# Nanobody variants against a Nocardiopsis DUF6578 protein

The starting design is a 118-residue nanobody that sits against a DUF6578 domain-containing protein from Nocardiopsis, mainly using CDR3, with support from CDR2 and the framework.

Target sequence: MRTGTAKGTAVVWVESLRLQCCGDPFSVGAQVEWYLLPAEPGDRAWLGEILDRRTLAGITHRQEHHAGSQEPEAVAGTVRRIRVVRCRYAEVRGSAQRALRPVPESTELAEASHVHGWESSAEGAQVVGYLVDLETAD

Starting design: EVQLVESGGGVVQPGGSLRLSCAASGFTFSKYEMAWYRQAAGIERELIASISDSGSTRYVDSVKGRFTISRDNSENTMYLQMNSLRAEDTGLYYCARTDVGFPPEIYWGQGTLVTVSS

The two are predicted to dock like this:
Amino acid sequence: MRTGTAKGTAVVWVESLRLQCCGDPFSVGAQVEWYLLPAEPGDRAWLGEILDRRTLAGITHRQEHHAGSQEPEAVAGTVRRIRVVRCRYAEVRGSAQRALRPVPESTELAEASHVHGWESSAEGAQVVGYLVDLETAD
Amino acid sequence: EVQLVESGGGVVQPGGSLRLSCAASGFTFSKYEMAWYRQAAGIERELIASISDSGSTRYVDSVKGRFTISRDNSENTMYLQMNSLRAEDTGLYYCARTDVGFPPEIYWGQGTLVTVSS
Repeated sequence: MRTGTAKGTAVVWVESLRLQCCGDPFSVGAQVEWYLLPAEPGDRAWLGEILDRRTLAGITHRQEHHAGSQEPEAVAGTVRRIRVVRCRYAEVRGSAQRALRPVPESTELAEASHVHGWESSAEGAQVVGYLVDLETAD
Repeated sequence: EVQLVESGGGVVQPGGSLRLSCAASGFTFSKYEMAWYRQAAGIERELIASISDSGSTRYVDSVKGRFTISRDNSENTMYLQMNSLRAEDTGLYYCARTDVGFPPEIYWGQGTLVTVSS
């Protein structure tokens, strides 16, 4: 556990749609350089609908793919753990738009060693995102 | 109101080709990532191809080299060219607009049926 150098830890929410469109695959043990933003109250409010309280409390950041002129600093880290978050999608009740959103009661988490954003559905649930434990160098 | 209307499905033999179209309205088409999903009997819809607002494309491995997604922003239309069709490509094909966010949202069309049978 203890080393001669203090290390930081981040638990990062990675959206599956961003990984699909614009991200690179990654694996446990890999070095990554990601733009990270602190998880905002709004982000946490929605994540709290699909994740239990202990899991939510551990989340520190969300990954940002691109932030224009107000870019967060890139954070280098080693991927230590990946949890795939799956939900079924359903129509939003009462919406005039036929939008589908993740159903909170359908959430399933599974460990993975490698992800690419195109993981197949499992038992009717589609990937919504990933929880990634990063060990940062400091 | 977001509307997505798929067309171009039909019955084709293995090795054949089809071209699907998706007519979009009710939003600024050029600003959104679009995608094709398919649903085979007994399983959930799965993402098979996506195209960003800048035209970058990505595909699931099972269709790479056979399917080509494209868009024509002046006609508010997305296409899926499907070549070298296989029996396992049979299913209902959906046009989708995919919005990142908290929560993420997906807008779907009604689907167009593709049947590949010998």

All structures and binding outcomes here are computed rather than measured. Residues are numbered sequentially along each chain, not by an antibody scheme.

In CDR3, Thr98 and Val100 rest on target Leu17, while Phe102 lies among target Trp13, Glu15, Asp43, Trp46, Leu47 and Arg62. Binder residues Pro103 to Trp108 then follow the target segment from Gln97 to Pro102. In CDR2, Arg58 hydrogen-bonds to the target backbone around Cys21, and the nanobody's framework residues Leu47 and Val60 lean on target Trp118.

## E33Y

The first swap puts tyrosine in place of CDR1 Glu33, which lies against target Cys21. It is predicted to impair binding, so the starting design remains the current lead. The mutant cannot be placed reliably on the target; the ring may be too bulky for this spot.

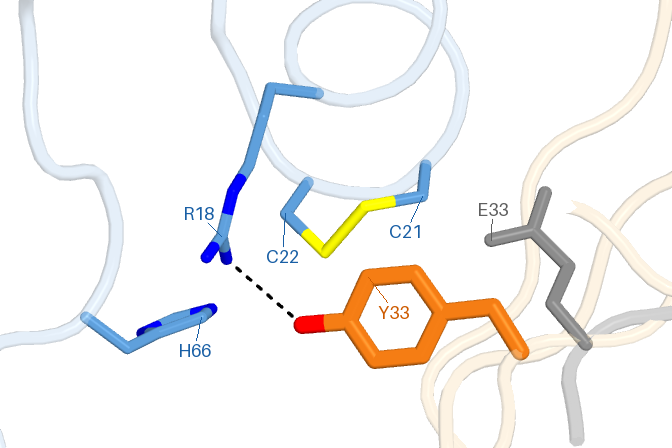
E33Y, with the old side chain in gray, the new one in orange, and target Arg18, Cys21, Cys22 and His66 in blue. These views use one predicted model apiece and draw its polar contacts as dashes; only those that persist from model to model count as bonds in the text.

## F29L and T98L

Binder Phe29, in CDR1, makes no lasting contact with the target, while Thr98 touches target Leu17. Changing both to leucine brings a large predicted gain, and this mutant becomes the current lead.

Leu29 still has no stable partner, Leu98 keeps the contact with Leu17, and binder Glu33 gains a hydrogen bond to target Gln20. Leucine plausibly covers the hydrophobic Leu17 better than a small, polar threonine does, although an indirect contribution from F29L cannot be excluded.

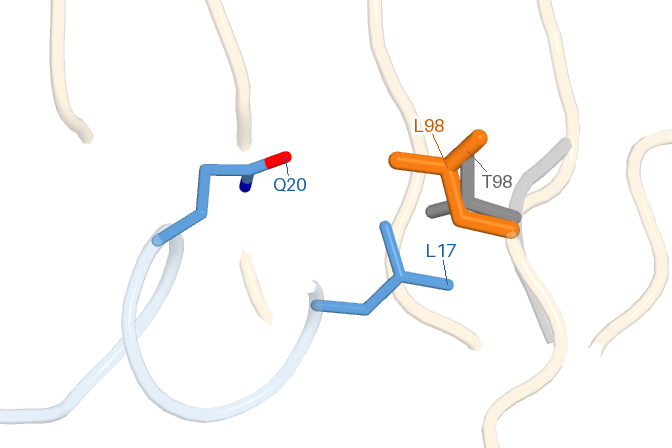
T98L beside target Leu17 and Gln20.

## F102H and Y107W

This mutant changes two CDR3 rings: Phe102, in the target pocket around Trp13 and Trp46, and Tyr107, which lies on target Gln97 and Ala99. The pair is predicted to impair binding severely. No dependable complex emerges. Histidine may be too small and polar for the pocket, or tryptophan too broad for its site.

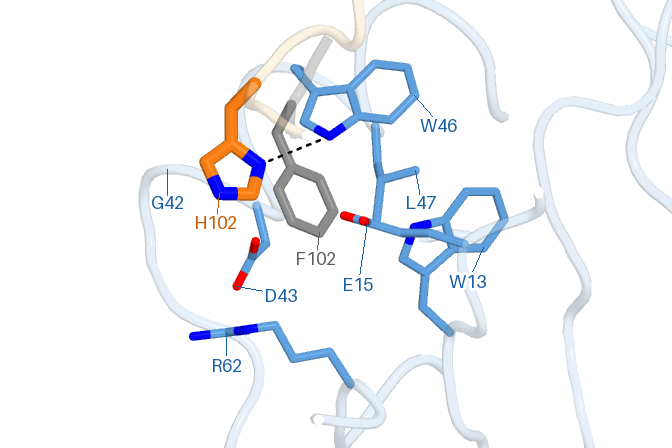
F102H among target Trp13, Glu15, Asp43, Trp46, Leu47 and Arg62.

## G101R and F102R

Arginines replace binder Gly101, whose backbone hydrogen-bonds to target Glu15, and the pocket residue Phe102. The result is a large predicted loss.

Arg101 of the binder finds no consistent contact. Its neighbor Arg102 touches target Trp46 and forms a salt bridge with Asp43, but leaves the rest of the pocket and brings positive charge close to target Arg62. Binder Glu33 also loses its bond to target Gln20. The salt bridge probably cannot repay the lost packing, lost hydrogen bonds and charge repulsion.

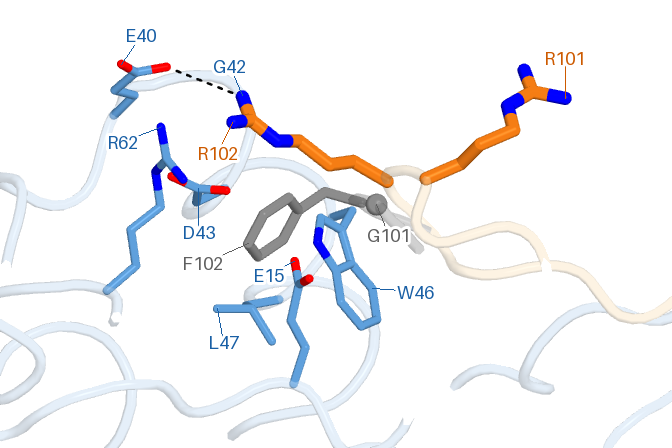
G101R and F102R near target Glu15, Asp43, Trp46 and Arg62.

## Y107Q

Here binder Tyr107, resting on target Gln97 and Ala99, becomes glutamine. This swap alone is predicted to impair binding greatly. The mutant's position is uncertain, but a flexible amide seems a poor substitute for a flat ring against this stretch of the target.

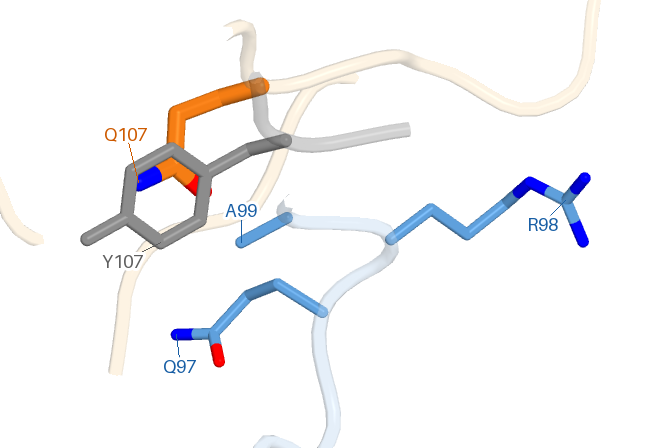
Y107Q alongside target Gln97, Arg98 and Ala99.

## R58T

Threonine replaces binder Arg58, which hydrogen-bonds to the backbone of target Leu19, Gln20, Cys21 and Gly23 and also presses against Cys22 and Trp118. A large predicted loss follows, with no well-defined binding geometry. Arginine's long side chain can donate hydrogen bonds to a cluster of backbone carbonyls, and threonine is probably too short to reach them.

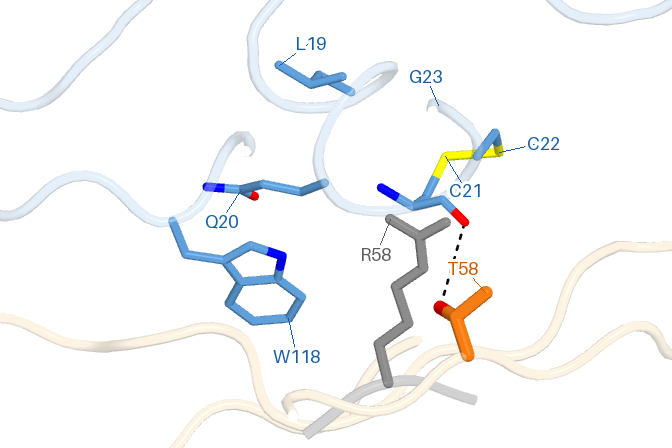
R58T facing target residues Leu19 through Gly23, and Trp118.

## Y59R and V100L

In CDR2, Tyr59 only grazes target Trp118; in CDR3, Val100 contacts target Leu17 and Arg18. Swapping them for arginine and leucine, respectively, is predicted to impair binding sharply. The model is too uncertain to show new contacts. Leucine might crowd the target helix, or the loss of tyrosine might unsettle the nanobody next to its Arg58.

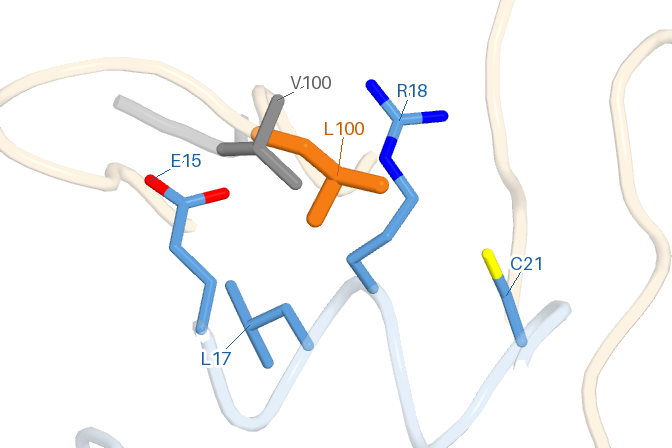
V100L near target Glu15, Leu17, Arg18 and Cys21.

## R58I and P103Y

Isoleucine takes the place of binder Arg58, with its bonds to the target backbone, and tyrosine that of Pro103, which touches target Trp46 and Arg101. The predicted loss is large, and the mutant has no convincing placement. An isoleucine side chain cannot make those hydrogen bonds, which fits the R58T result, though removing proline may also disturb CDR3.

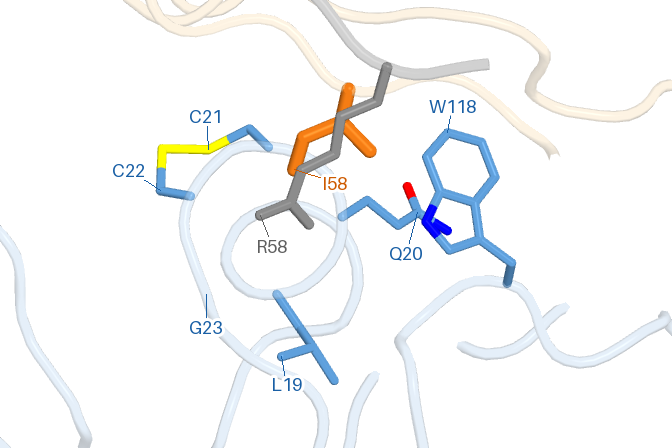
R58I with target residues Leu19 through Gly23, and Trp118.

## P103F and Y107F

Both binder Pro103, on target Trp46 and Arg101, and binder Tyr107, on target Gln97 and Ala99, become phenylalanine. Together the swaps are predicted to impair binding heavily. Without a trustworthy structure, the cause stays open. Y107F removes only a hydroxyl, so the loss of proline's backbone constraint is the more obvious suspect, but neither swap is tested alone.

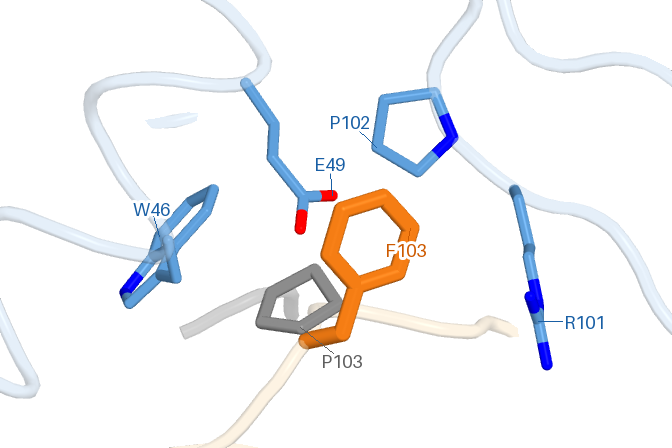
P103F near target Trp46, Glu49, Arg101 and Pro102.

## F102Y and E105I

This mutant adds a hydroxyl to binder Phe102 in the pocket and puts isoleucine in place of Glu105, which forms a salt bridge with target Arg101. It is predicted to improve binding, and both swaps pass into the current lead.

Tyr102 keeps the pocket contacts and adds a hydrogen bond to target Glu15. Ile105 still lies against target Arg101, without the salt bridge. Binder Ile106 now packs against target Leu100, and binder Trp108 hydrogen-bonds to target Glu91 and touches Arg98. Binder Val2 and Pro103 lose their packing against target Gln97 and Arg101, respectively.

Tyrosine may suit a pocket that mixes aromatic and charged groups, and the beta-branched isoleucine may favor an extended backbone beside the target strand. Their contributions cannot be separated.

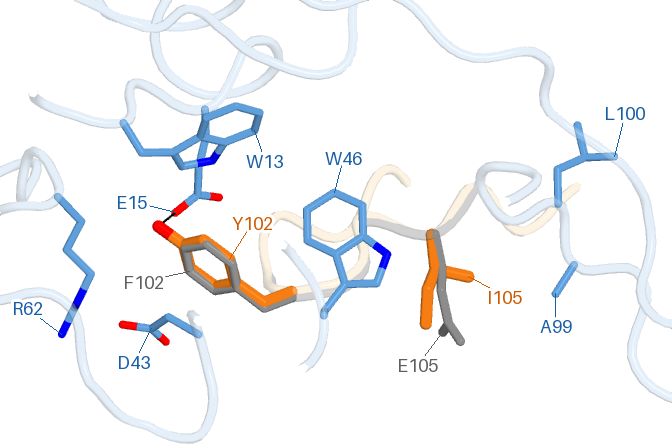
F102Y and E105I with target Trp13, Glu15, Asp43, Trp46, Arg62, Ala99 and Leu100.

## S52W

Ser52 of CDR2, which just brushes target Cys22, becomes tryptophan. The swap gives a large predicted loss.

Trp52 does settle against Cys22, but binder Glu33 and Ser50 lose their hydrogen bonds to target Gln20, and binder Arg58 loses its bond to the backbone of target Leu19. The indole probably wedges this polar region apart, costing more than its added contact is worth.

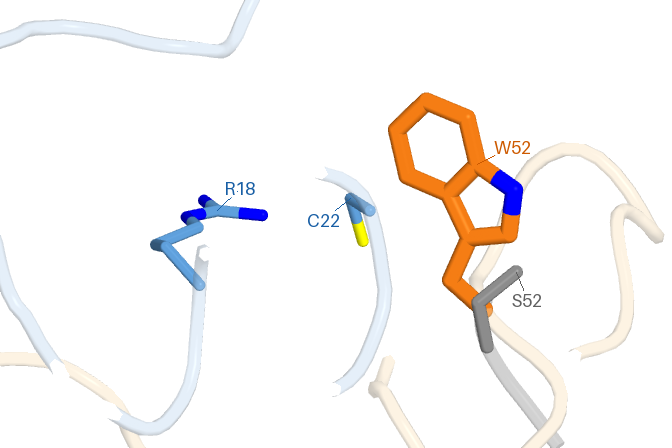
S52W beside target Arg18 and Cys22.

## V100Y and I105G

Tyrosine replaces binder Val100, on target Leu17 and Arg18, while glycine replaces binder Ile105, on target Arg101. This combination is predicted to impair binding greatly, and no reliable arrangement is found. The ring may not fit against the helix, while glycine removes a packing side chain and could loosen CDR3.

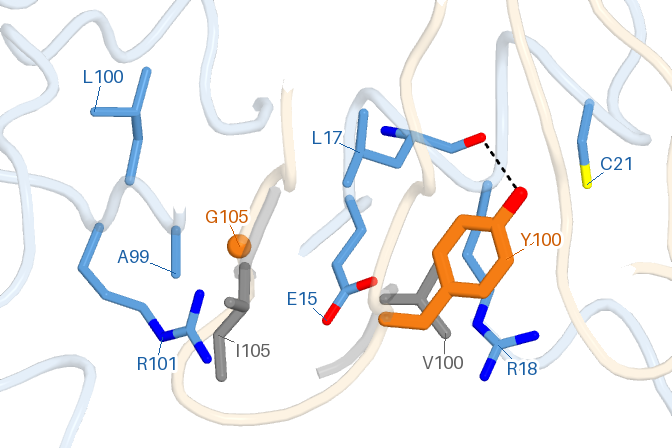
V100Y and I105G near target Leu17, Arg18, Leu100 and Arg101.

## L98I

Binder Leu98, in contact with target Leu17, changes to its isomer isoleucine. The predicted loss is large.

Ile98 still touches Leu17, and binder Glu1 picks up a contact with target Gln97. However, the hydrogen bonds from binder Glu33 and Ser50 to target Gln20 disappear, as does that from binder Trp108 to target Glu91. Isoleucine branches next to the backbone, like the original threonine, and that shape may alter how the whole nanobody sits.

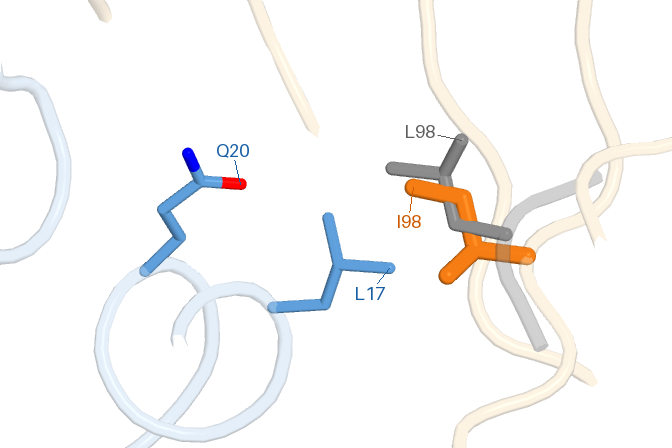
L98I next to target Leu17 and Gln20.

## S52Y and I105D

Binder Ser52, at the edge of target Cys22, becomes tyrosine, and binder Ile105, against target Arg101, becomes aspartate. The mutant shows a large predicted loss, and its contacts cannot be assigned with confidence. Tyrosine may crowd the interface as tryptophan appears to. Aspartate could in principle pair with Arg101, but it is short and generally a poor strand former.

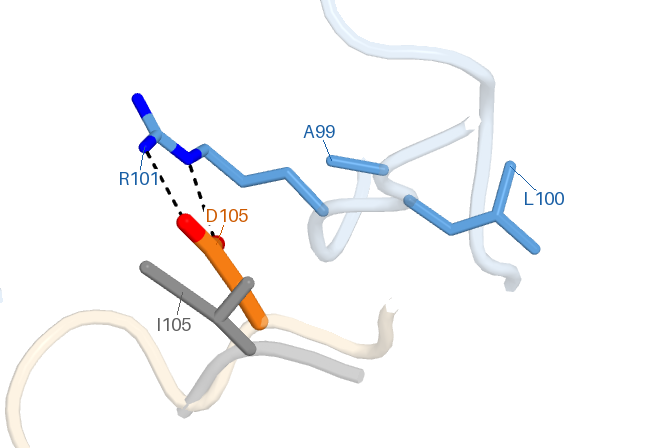
I105D alongside target Ala99, Leu100 and Arg101.

## I106F

Binder Ile106 nestles against target Tyr89 and Leu100 and shares a backbone hydrogen bond with the latter. Phenylalanine here is predicted to impair binding severely. The modelled complex is ambiguous, but a larger, rigid ring could fit poorly in a space that suits isoleucine.

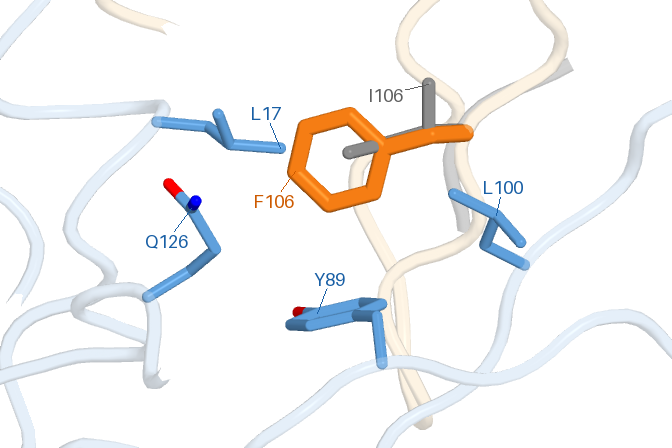
I106F among target Leu17, Tyr89, Leu100 and Gln126.

## V100A

This swap trims binder Val100, which touches target Leu17 and Arg18, to alanine. It yields a predicted gain and is carried into the current lead.

Ala100 retains only the Arg18 contact, so the contacts do not explain the improvement. A smaller side chain may relieve crowding, consistent with the losses in the double mutants carrying leucine or tyrosine here.

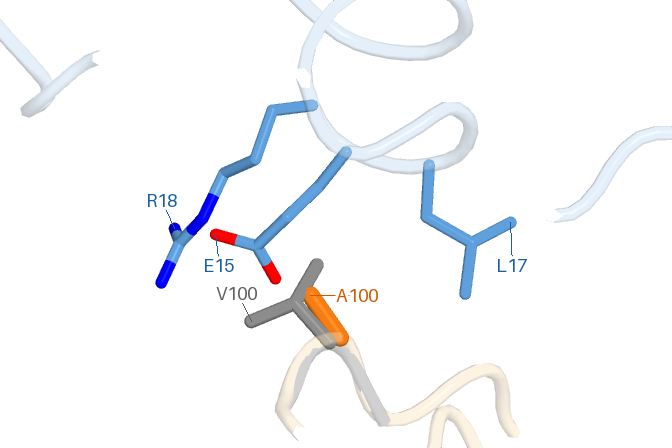
V100A beside target Glu15, Leu17 and Arg18.

## Y102N and I106W

Asparagine replaces binder Tyr102 in the pocket, and tryptophan replaces binder Ile106 on target Tyr89 and Leu100. The pair is predicted to impair binding greatly and is not kept.

Asn102 hydrogen-bonds to target Asp43 and touches Trp46, but gives up the other pocket contacts. Trp106 keeps Tyr89 and the backbone bond while trading packing on Leu100 for target Gln126. Binder Glu44 and Pro103 gain contacts with target Ser121 and Arg101, whereas binder Ser50, Gly101 and Ile105 lose theirs with target Gln20, Glu15 and Arg101, respectively. An underfilled pocket and excess bulk at position 106 may both contribute.

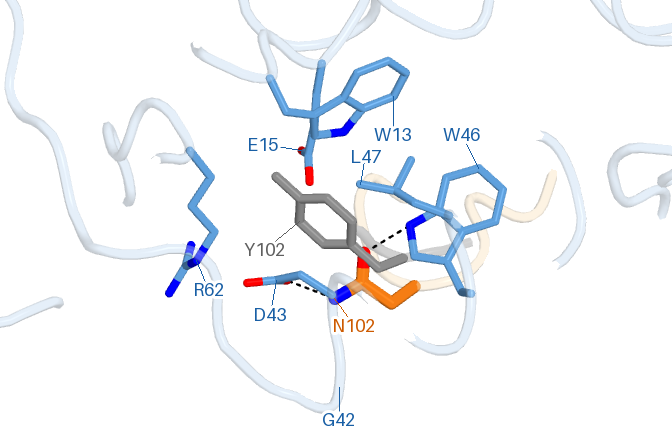
Y102N among target Trp13, Glu15, Asp43, Trp46, Leu47 and Arg62.

## F29L, T98L, V100A, F102Y and E105I together

The best design carries these five swaps and shows a large predicted gain over the start, with a confidently modelled interface.

Final design: EVQLVESGGGVVQPGGSLRLSCAASGFTLSKYEMAWYRQAAGIERELIASISDSGSTRYVDSVKGRFTISRDNSENTMYLQMNSLRAEDTGLYYCARLDAGYPPIIYWGQGTLVTVSS

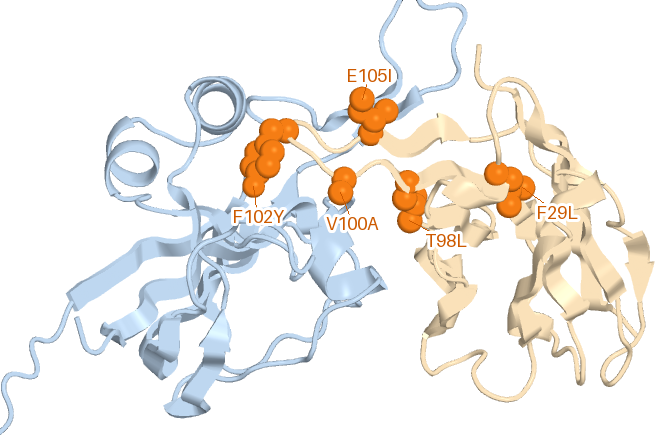
The whole final complex, with the target in pale blue, the binder in pale orange and side chains that differ from the start as orange spheres.

## What this target wants from a binder

The predictions favor a phenylalanine or tyrosine ring at binder position 102, filling the target pocket around Trp13 and Trp46. The best design has tyrosine, although its hydrogen bond to target Glu15 does not persist in the final model. Double mutants with histidine, arginine or asparagine there all fare poorly.

Around the target's Leu17 to Gly23 stretch, they favor arginine at binder position 58 to reach the backbone, leucine at 98 over a beta-branched residue, and a small side chain at 100. Binder Glu33 and Ser50 supply hydrogen bonds to target Gln20, and aromatic bulk at positions 33 and 52 is best avoided.

Along the target strand around Leu100, the preferred binder has isoleucine at 106 and tyrosine at 107, each supported by a single swap, with Trp108 extending the backbone pairing. Keeping binder Gly101, Pro103 and Ile105 is sensible, though that evidence comes only from paired swaps, and a salt bridge to target Arg101 appears dispensable. Overall, predicted binding benefits from side chains that fit the available space and preserve the surrounding hydrogen bonds.